# Designing a minibinder against Campylobacter jejuni TonB

The target is an energy transducer TonB family protein from Campylobacter jejuni.

Target sequence: MVSGNAKEQVKSYQALLMAHLTKFKKYPQEAIMQKQEGVVRIRVSIDESGNVLSKELKKSCPYAALNDEVLSLFKRASPLPKPPKEMLKDGEKISFVMPIDYNIKDYLGKK

Starting binder: QREILLFARKGMRFFVYRRGGRYYLRVEFRGVEFTWSEKTFEEIMAKAVTMRPLLEAALAAEEQ

Predicted structure:
């Protein structure tokens, strides 16, 4: 942690996760061409260094291409940002569920 | 499984429950759900006390 503060300035770990995943997120070409959109919720467990230990879909969307891409995303993005010590106890794992949103308008606007 | 709401405000909620002899803290924060487990109630409450001010500070800053 920086600046004499146990937490990174005003950023939460959630924000670091989202920023990190944005760098690795891909919209499958077949999904774009078929205008497939959706939100996939994925359960992830990581260790103290951010290595992905397990991943599983908690709630899939109707499109296999998007569901499969979410699983691949976490494989590519591992390790995730290192969780702050406050979220850990003696090197224990943390688990979380997060939504991954696929929206064509957002994709095109972000290039 | 019965959850007890410990704390709620815009953008985050803290729940505690017991399952399989362990205590769990589930925190909903800005669309992400974090979960911790501990063997004792005291330990899970300590986790909640640690996490609450960190997440409140993050919410306050983002509302600026």
């Amino acid at each position: 942690m920086v600046s004499g503060n146990a937490k990174e300035q005003v950023k939460s770990y959630q924000a670091l996760l989202m920023a990190h995943l944005t760098k690795f997120k891909k919209y499958p070409q077949e999904a774009i061409m078929q205008k497939q959109e959706g939100v996939v919720r994925i359960r992830v467990s990581i260790d103290e260094s951010g290595n992905v230990l397990s991943k599983e879909l908690k709630k899939s969307c109707p499109y296999a291409a998007l569901n499969d891409e979410v699983l691949s995303l976490f494989k590519r993005a591992s390790p995730l940002p290192k969780p702050p010590k406050e979220m850990l106890k003696d090197g224990e794992k943390i688990s979380f569920v997060m939504p991954i949103d696929y929206n064509i308008k957002d994709y095109l606007g972000k290039k | 499984q019965r959850e007890i709401l410990l704390f709620a405000r815009k953008g985050m909620r803290f729940f505690v429950y017991r399952r399989g002899g362990r205590y769990y803290l589930r925190v909903e924060f800005r669309g992400v759900e974090f979960t911790w487990s501990e063997k004792t109630f005291e330990e899970i409450m300590a986790k909640a006390v640690t996490m609450r001010p960190l997440l409140e500070a993050a919410l306050a800053a983002e509302e600026q």

All structures and binding effects described here are computational predictions, not experimental measurements.

## 1. K47R/P53A

With K47R/P53A in the binder's helix, predicted affinity rises sharply, and this variant becomes the current lead. K47 hydrogen-bonds to the backbone of target E86, whereas R47 forms a salt bridge with target E92, despite lying near the positive K89. Position 53 has no steady contact, but removing proline may stabilize the helix. Either mutation could account for the gain.

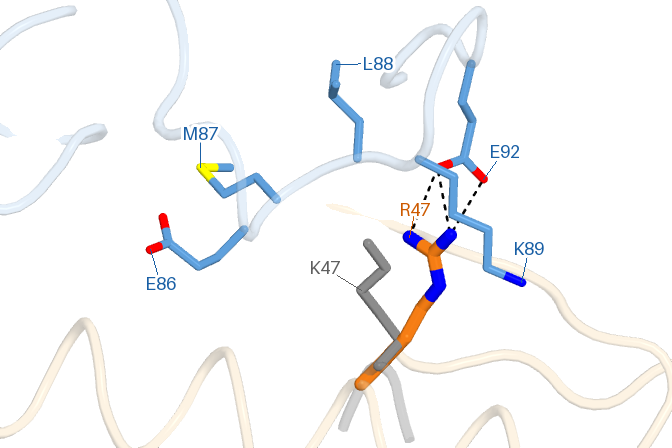
K47R near target E86, K89 and E92, with the old side chain gray, the new one orange and target residues blue. The close-ups each come from a single predicted structure, whose polar contacts are dashed; only those that persist from model to model count as bonds in the text.

## 2. V49A/L55F

The helix mutations V49A/L55F rank higher and are carried forward. L55 only grazes target S12 and Q14, while F55 rests against target M87, whose sulfur-containing side chain suits an aromatic partner. Position 49 stays clear of the target, making F55 the likelier contributor, though it is not tested alone.

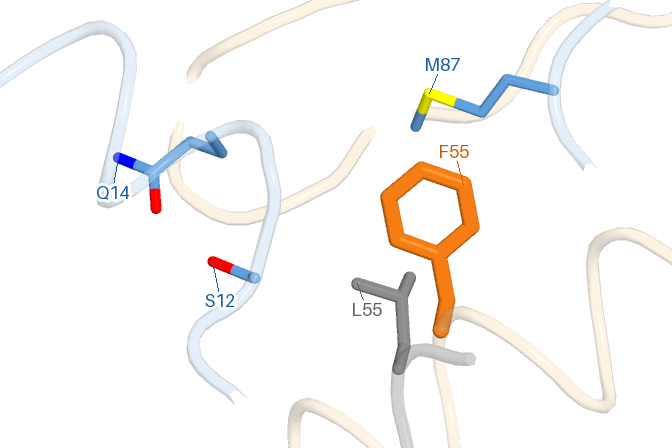
L55F with target S12, Q14 and M87.

## 3. F34M/R47E/A58G

F34M/R47E/A58G ranks far lower and is discarded. No reliable binding arrangement emerges, so only the old contacts offer clues. On the binder's fourth strand, F34 nestles among target Y13, Q14, L17, M87 and F96, a largely hydrophobic site that methionine may fill less well. In the helix, E47 reverses the charge that paired with target E92, and glycine removes the methyl group beside target S12.

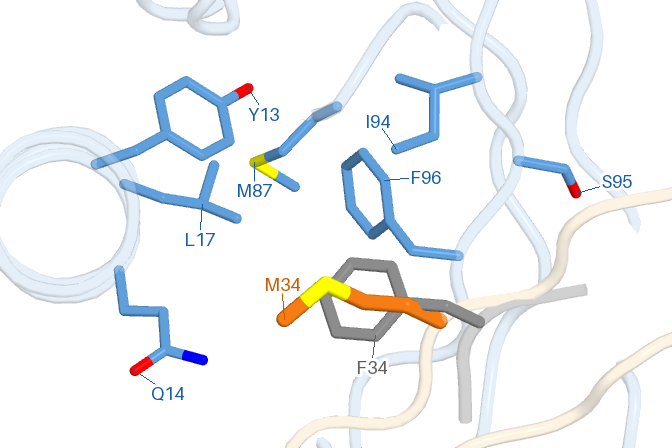
F34M with target Y13, Q14, L17, M87 and F96.

## 4. V32D/R47K

Predicted affinity falls steeply with V32D/R47K, and the lead stands. V32, on the fourth strand, lies against target Q14, F96 and M98; aspartate offers only a hydrogen bond to Q14. The binder shifts, and its F29 and R30 lose their contacts. Since K47 keeps the salt bridge to target E92, the charge introduced beside a hydrophobic patch is the more plausible cause.

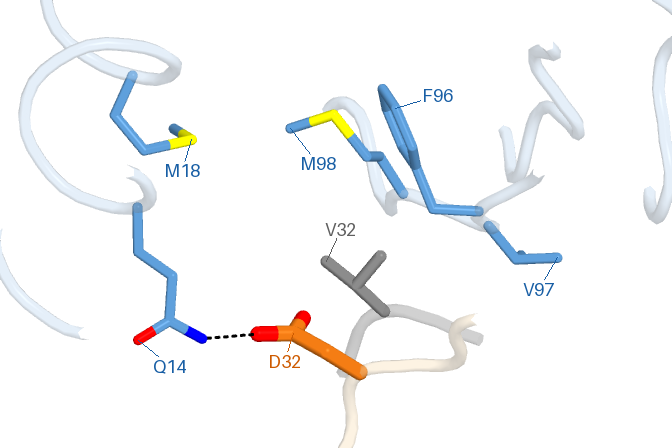
V32D with target Q14, F96 and M98.

## 5. E28D/W36F

E28D/W36F is predicted to be harmless but brings no gain, so it is not kept. Position 28, on the third strand, has no steady target contact. On the fourth, F36 still touches target M87 but cannot donate tryptophan's hydrogen bond to its backbone. Binder R47 now bonds to that backbone, perhaps compensating.

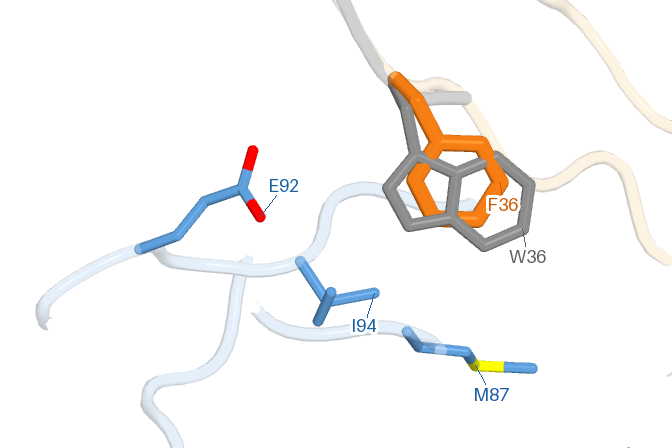
W36F with target M87, E92 and I94.

## 6. R30T/E38Q

The R30T/E38Q variant ranks below the current lead. In a binder loop, T30 replaces arginine's packing against target Q14 with hydrogen bonds. On the fourth strand, neutral Q38 gives up the salt bridge to target K89. Binder F34 also loses touch with target Q14 and L17, so the new hydrogen bonds apparently fail to repay the losses.

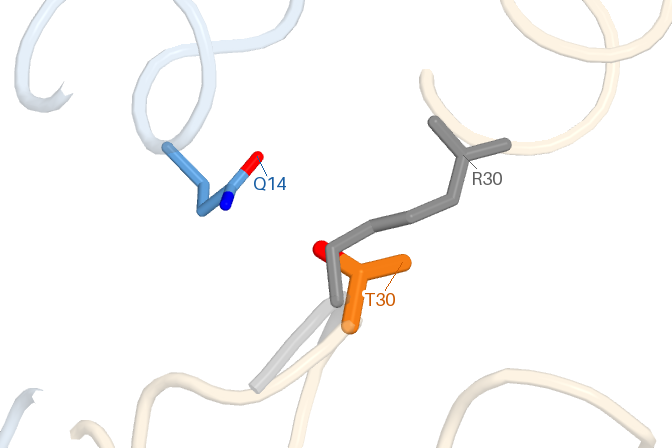
R30T beside target Q14.

## 7. W36M/A61N

W36M/A61N is predicted to be harmful and is dropped. M36 touches target I94 but loses tryptophan's packing and hydrogen bond with M87. Near the end of the helix, N61 keeps contact with target V10 and adds a bond to its backbone. Losing the aromatic ring beside M87 may be the cost, although asparagine is also a poorer helix former than alanine.

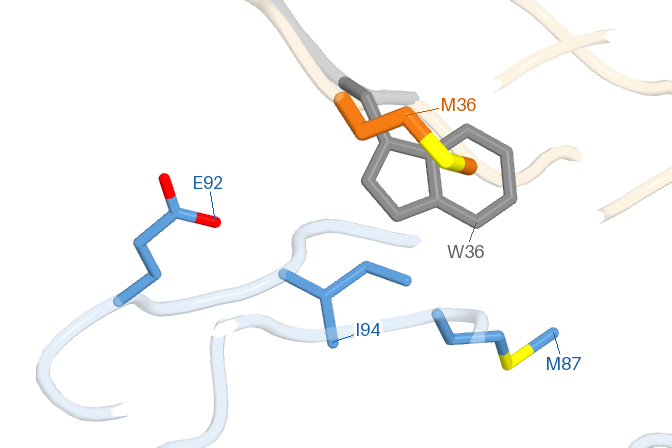
W36M with target M87, E92 and I94.

## 8. V32L/A61Y

Predicted affinity falls with V32L/A61Y, leaving the lead in place. L32 keeps target Q14 and M98 but loses F96, and nearby binder F34 loses Q14 and L17. Y61 extends its reach from target V10 to K11. Valine's compact, branched shape may fit this strand position better than leucine does.

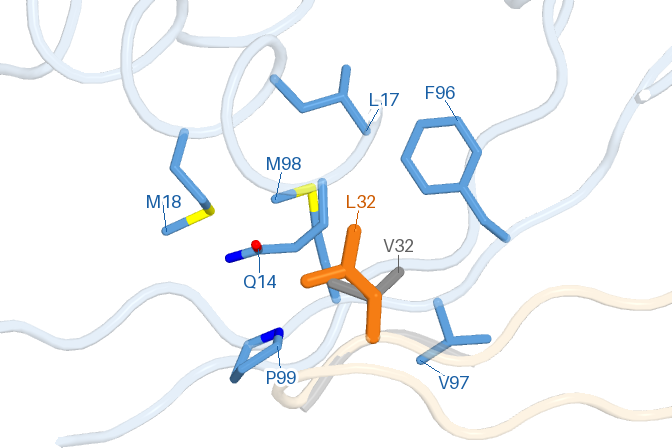
V32L with target Q14, L17, F96 and M98.

## 9. V32L/E38K/F55V

V32L/E38K/F55V ranks far lower and is set aside. The complex cannot be modelled with confidence. Besides repeating the leucine substitution, the variant puts a positive charge where E38 paired with target K89 and removes the F55 ring from target M87. Any of these could contribute.

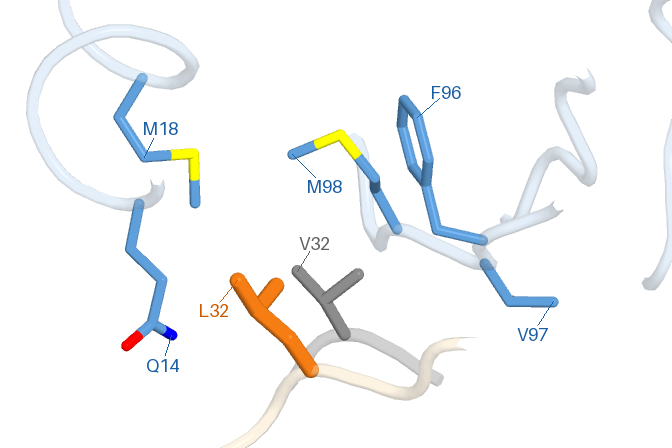
V32L with target Q14, F96 and M98.

## 10. E38D/T50E

The pair E38D/T50E ranks lower and is not adopted. The shorter D38 loses the salt bridge to target K89 in this model. In the helix, T50 only brushes target E86, and E50 makes no steady contact. An added negative charge near E86 may be unfavorable, but the two effects cannot be separated.

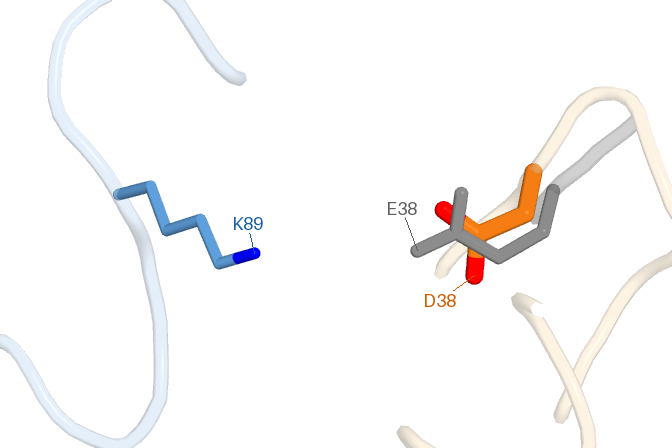
E38D near target K89.

## 11. W36F/M51V/L54H

W36F/M51V/L54H is predicted to be helpful and becomes the current lead. In the helix, L54 touches target M87, whereas H54 fits among S12, Y13, P84, E86 and M87, hydrogen-bonding to E86 and the Y13 backbone. A ring with polar nitrogens suits this mixed surface. V51 keeps target M87 but loses E86, and F36 touches M87 and I94. Because W36F gave no gain alongside E28D, H54 is the likeliest contributor, perhaps aided by the smaller V51.

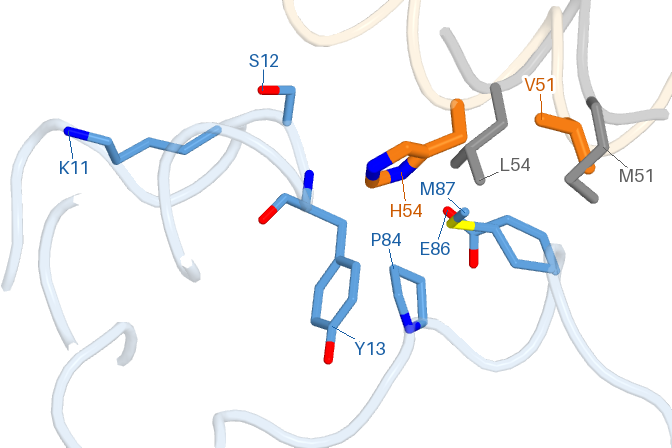
L54H and M51V with target S12, Y13, P84, E86 and M87.

## 12. E38D/E42D

E38D/E42D leaves predicted affinity essentially unchanged, and the lead is retained. Here D38 preserves the salt bridge to target K89, though it lies near the negative E92. Helix position 42 has no steady target contact either way. In this background, the shorter acid seems adequate at position 38.

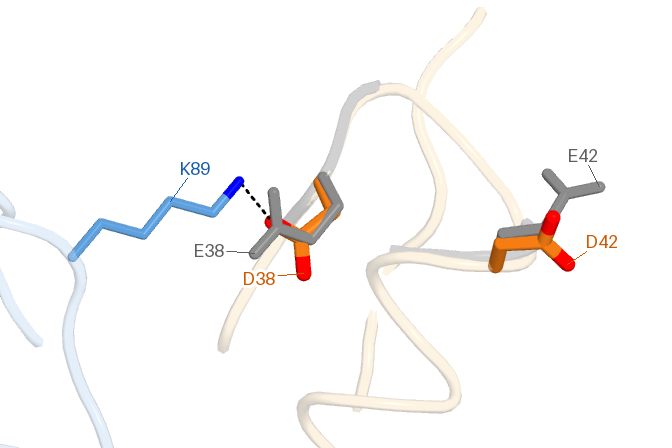
E38D and E42D, with target K89.

## 13. E38D/E63R

E38D/E63R ranks level with the current lead and does not replace it. D38 again pairs with target K89. Position 63, at the end of the helix, makes no steady contact with either charge, which probably explains why the reversal is tolerated.

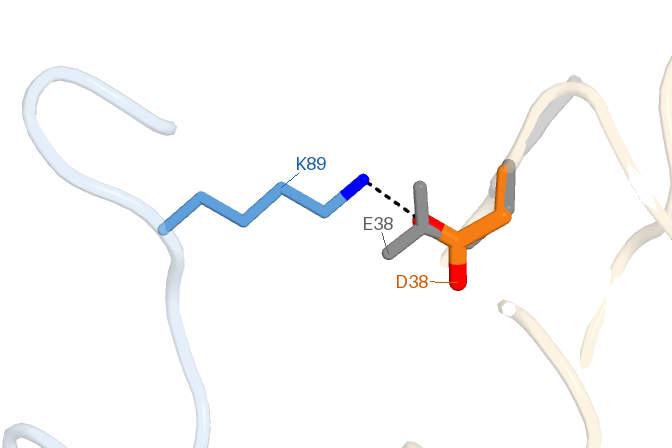
E38D beside target K89.

## 14. G31E/R47E

With G31E/R47E, predicted affinity falls sharply, and both mutations are rejected. Loop residue G31 barely meets the target, while E31 hydrogen-bonds to target Q14 and touches M18 and P99. E47 trades target E92 for a salt bridge with K89, which binder E38 then loses. The two acids may compete for one lysine, and replacing glycine may strain the loop.

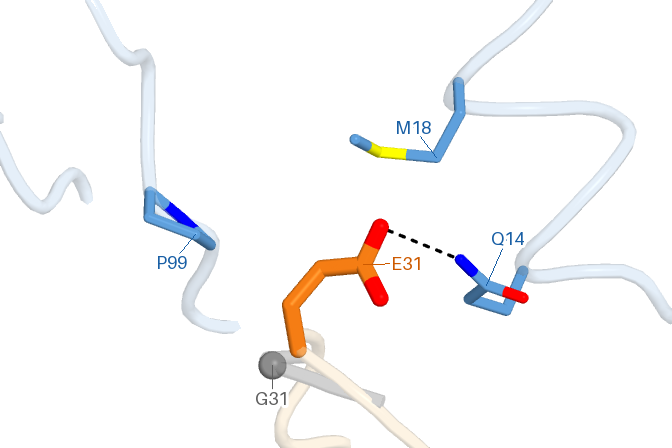
G31E with target Q14, M18 and P99.

## 15. I4T/F14I/T50R

The ranking holds steady with I4T/F14I/T50R, so the lead stays. Binder positions 4 and 14, on the first two strands, have no steady target contact. R50 keeps threonine's hydrogen bond to the backbone of target E86 and also leans against that residue. It forms no salt bridge, and the extra contact brings no evident benefit.

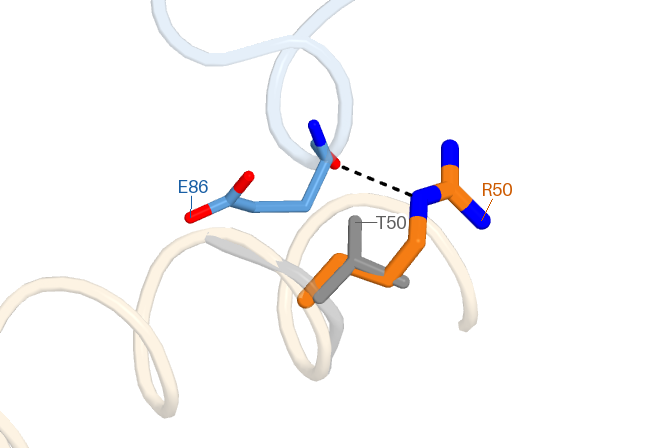
T50R beside target E86.

## 16. R30T/A58F

R30T/A58F is predicted to be very harmful and is not kept. T30 again hydrogen-bonds to target Q14. In the helix, A58 sits against target K11 and S12, and F58 also reaches V10. However, binder H54 loses target S12, F34 loses M87, and T50 loses its bond to E86. The bulky ring may wedge the helix away, though R30T may share the blame.

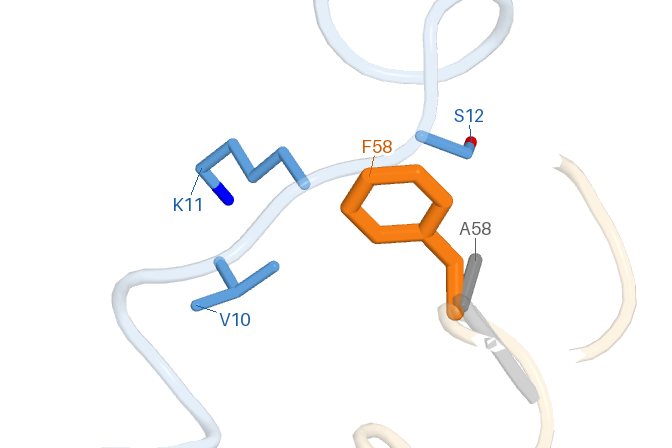
A58F with target V10, K11 and S12.

## 17. F29K/A58E

The F29K/A58E variant ranks far below the current lead. On the third strand, K29 gains hydrogen bonds to target Q14 but loses phenylalanine's contact with S12. E58 bonds to the backbone of target Y13 while losing K11. Binder F34 separates from target L17 and M87, suggesting that these polar contacts come at the expense of hydrophobic packing.

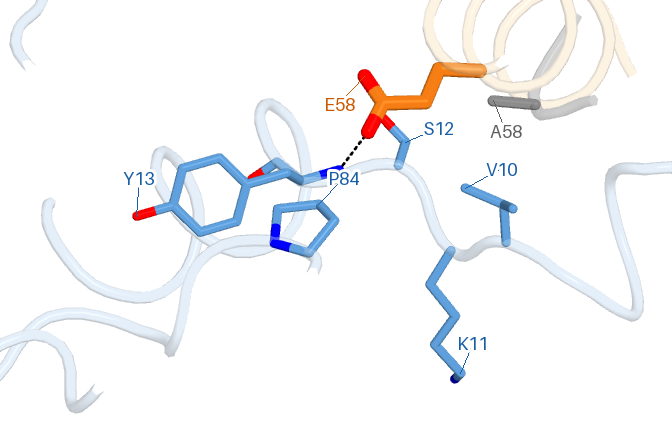
A58E with target K11, S12 and Y13.

## What the target favors

The best design is variant 11, which carries W36F/K47R/V49A/M51V/P53A/L54H/L55F. It ranks far above the starting binder, and its interface is predicted with confidence.

Final binder: QREILLFARKGMRFFVYRRGGRYYLRVEFRGVEFTFSEKTFEEIMARAATVRAHFEAALAAEEQ

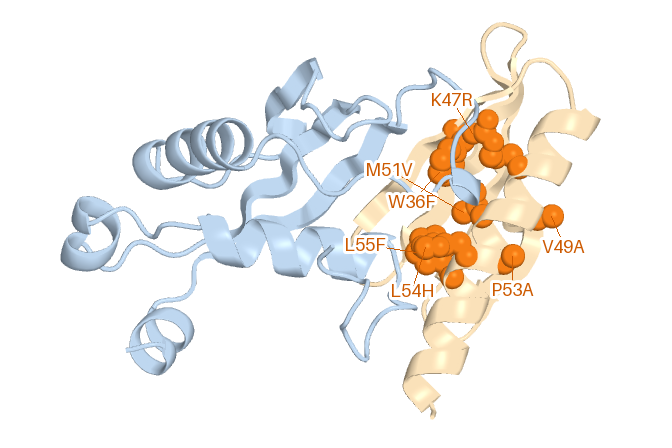
The final complex, with the target pale blue, the binder pale orange and side chains that differ from the start as orange spheres.

The predictions favor a binder strand that pairs with the target's, with E33 and T35 making backbone hydrogen bonds to target V97 and S95. Its hydrophobic face places compact V32 against target F96 and M98, and aromatic F34 among Y13, L17, M87 and F96. Binder F36, V51 and F55 surround target M87, while H54 supplies packing and hydrogen bonds between target Y13 and E86.

At the edges, the predictions favor an acid at binder position 38 for target K89 and arginine at 47 for target E92. They also favor keeping F29 and R30 beside target Q14, glycine at 31, and alanine at 58 and 61.

The changes to avoid are charge or extra length at 32, charge reversal at 38 or 47, and glycine, bulk or charge at 58, although each was tested only alongside other mutations. Above all, new hydrogen bonds do not appear to compensate for disturbed packing around binder F34.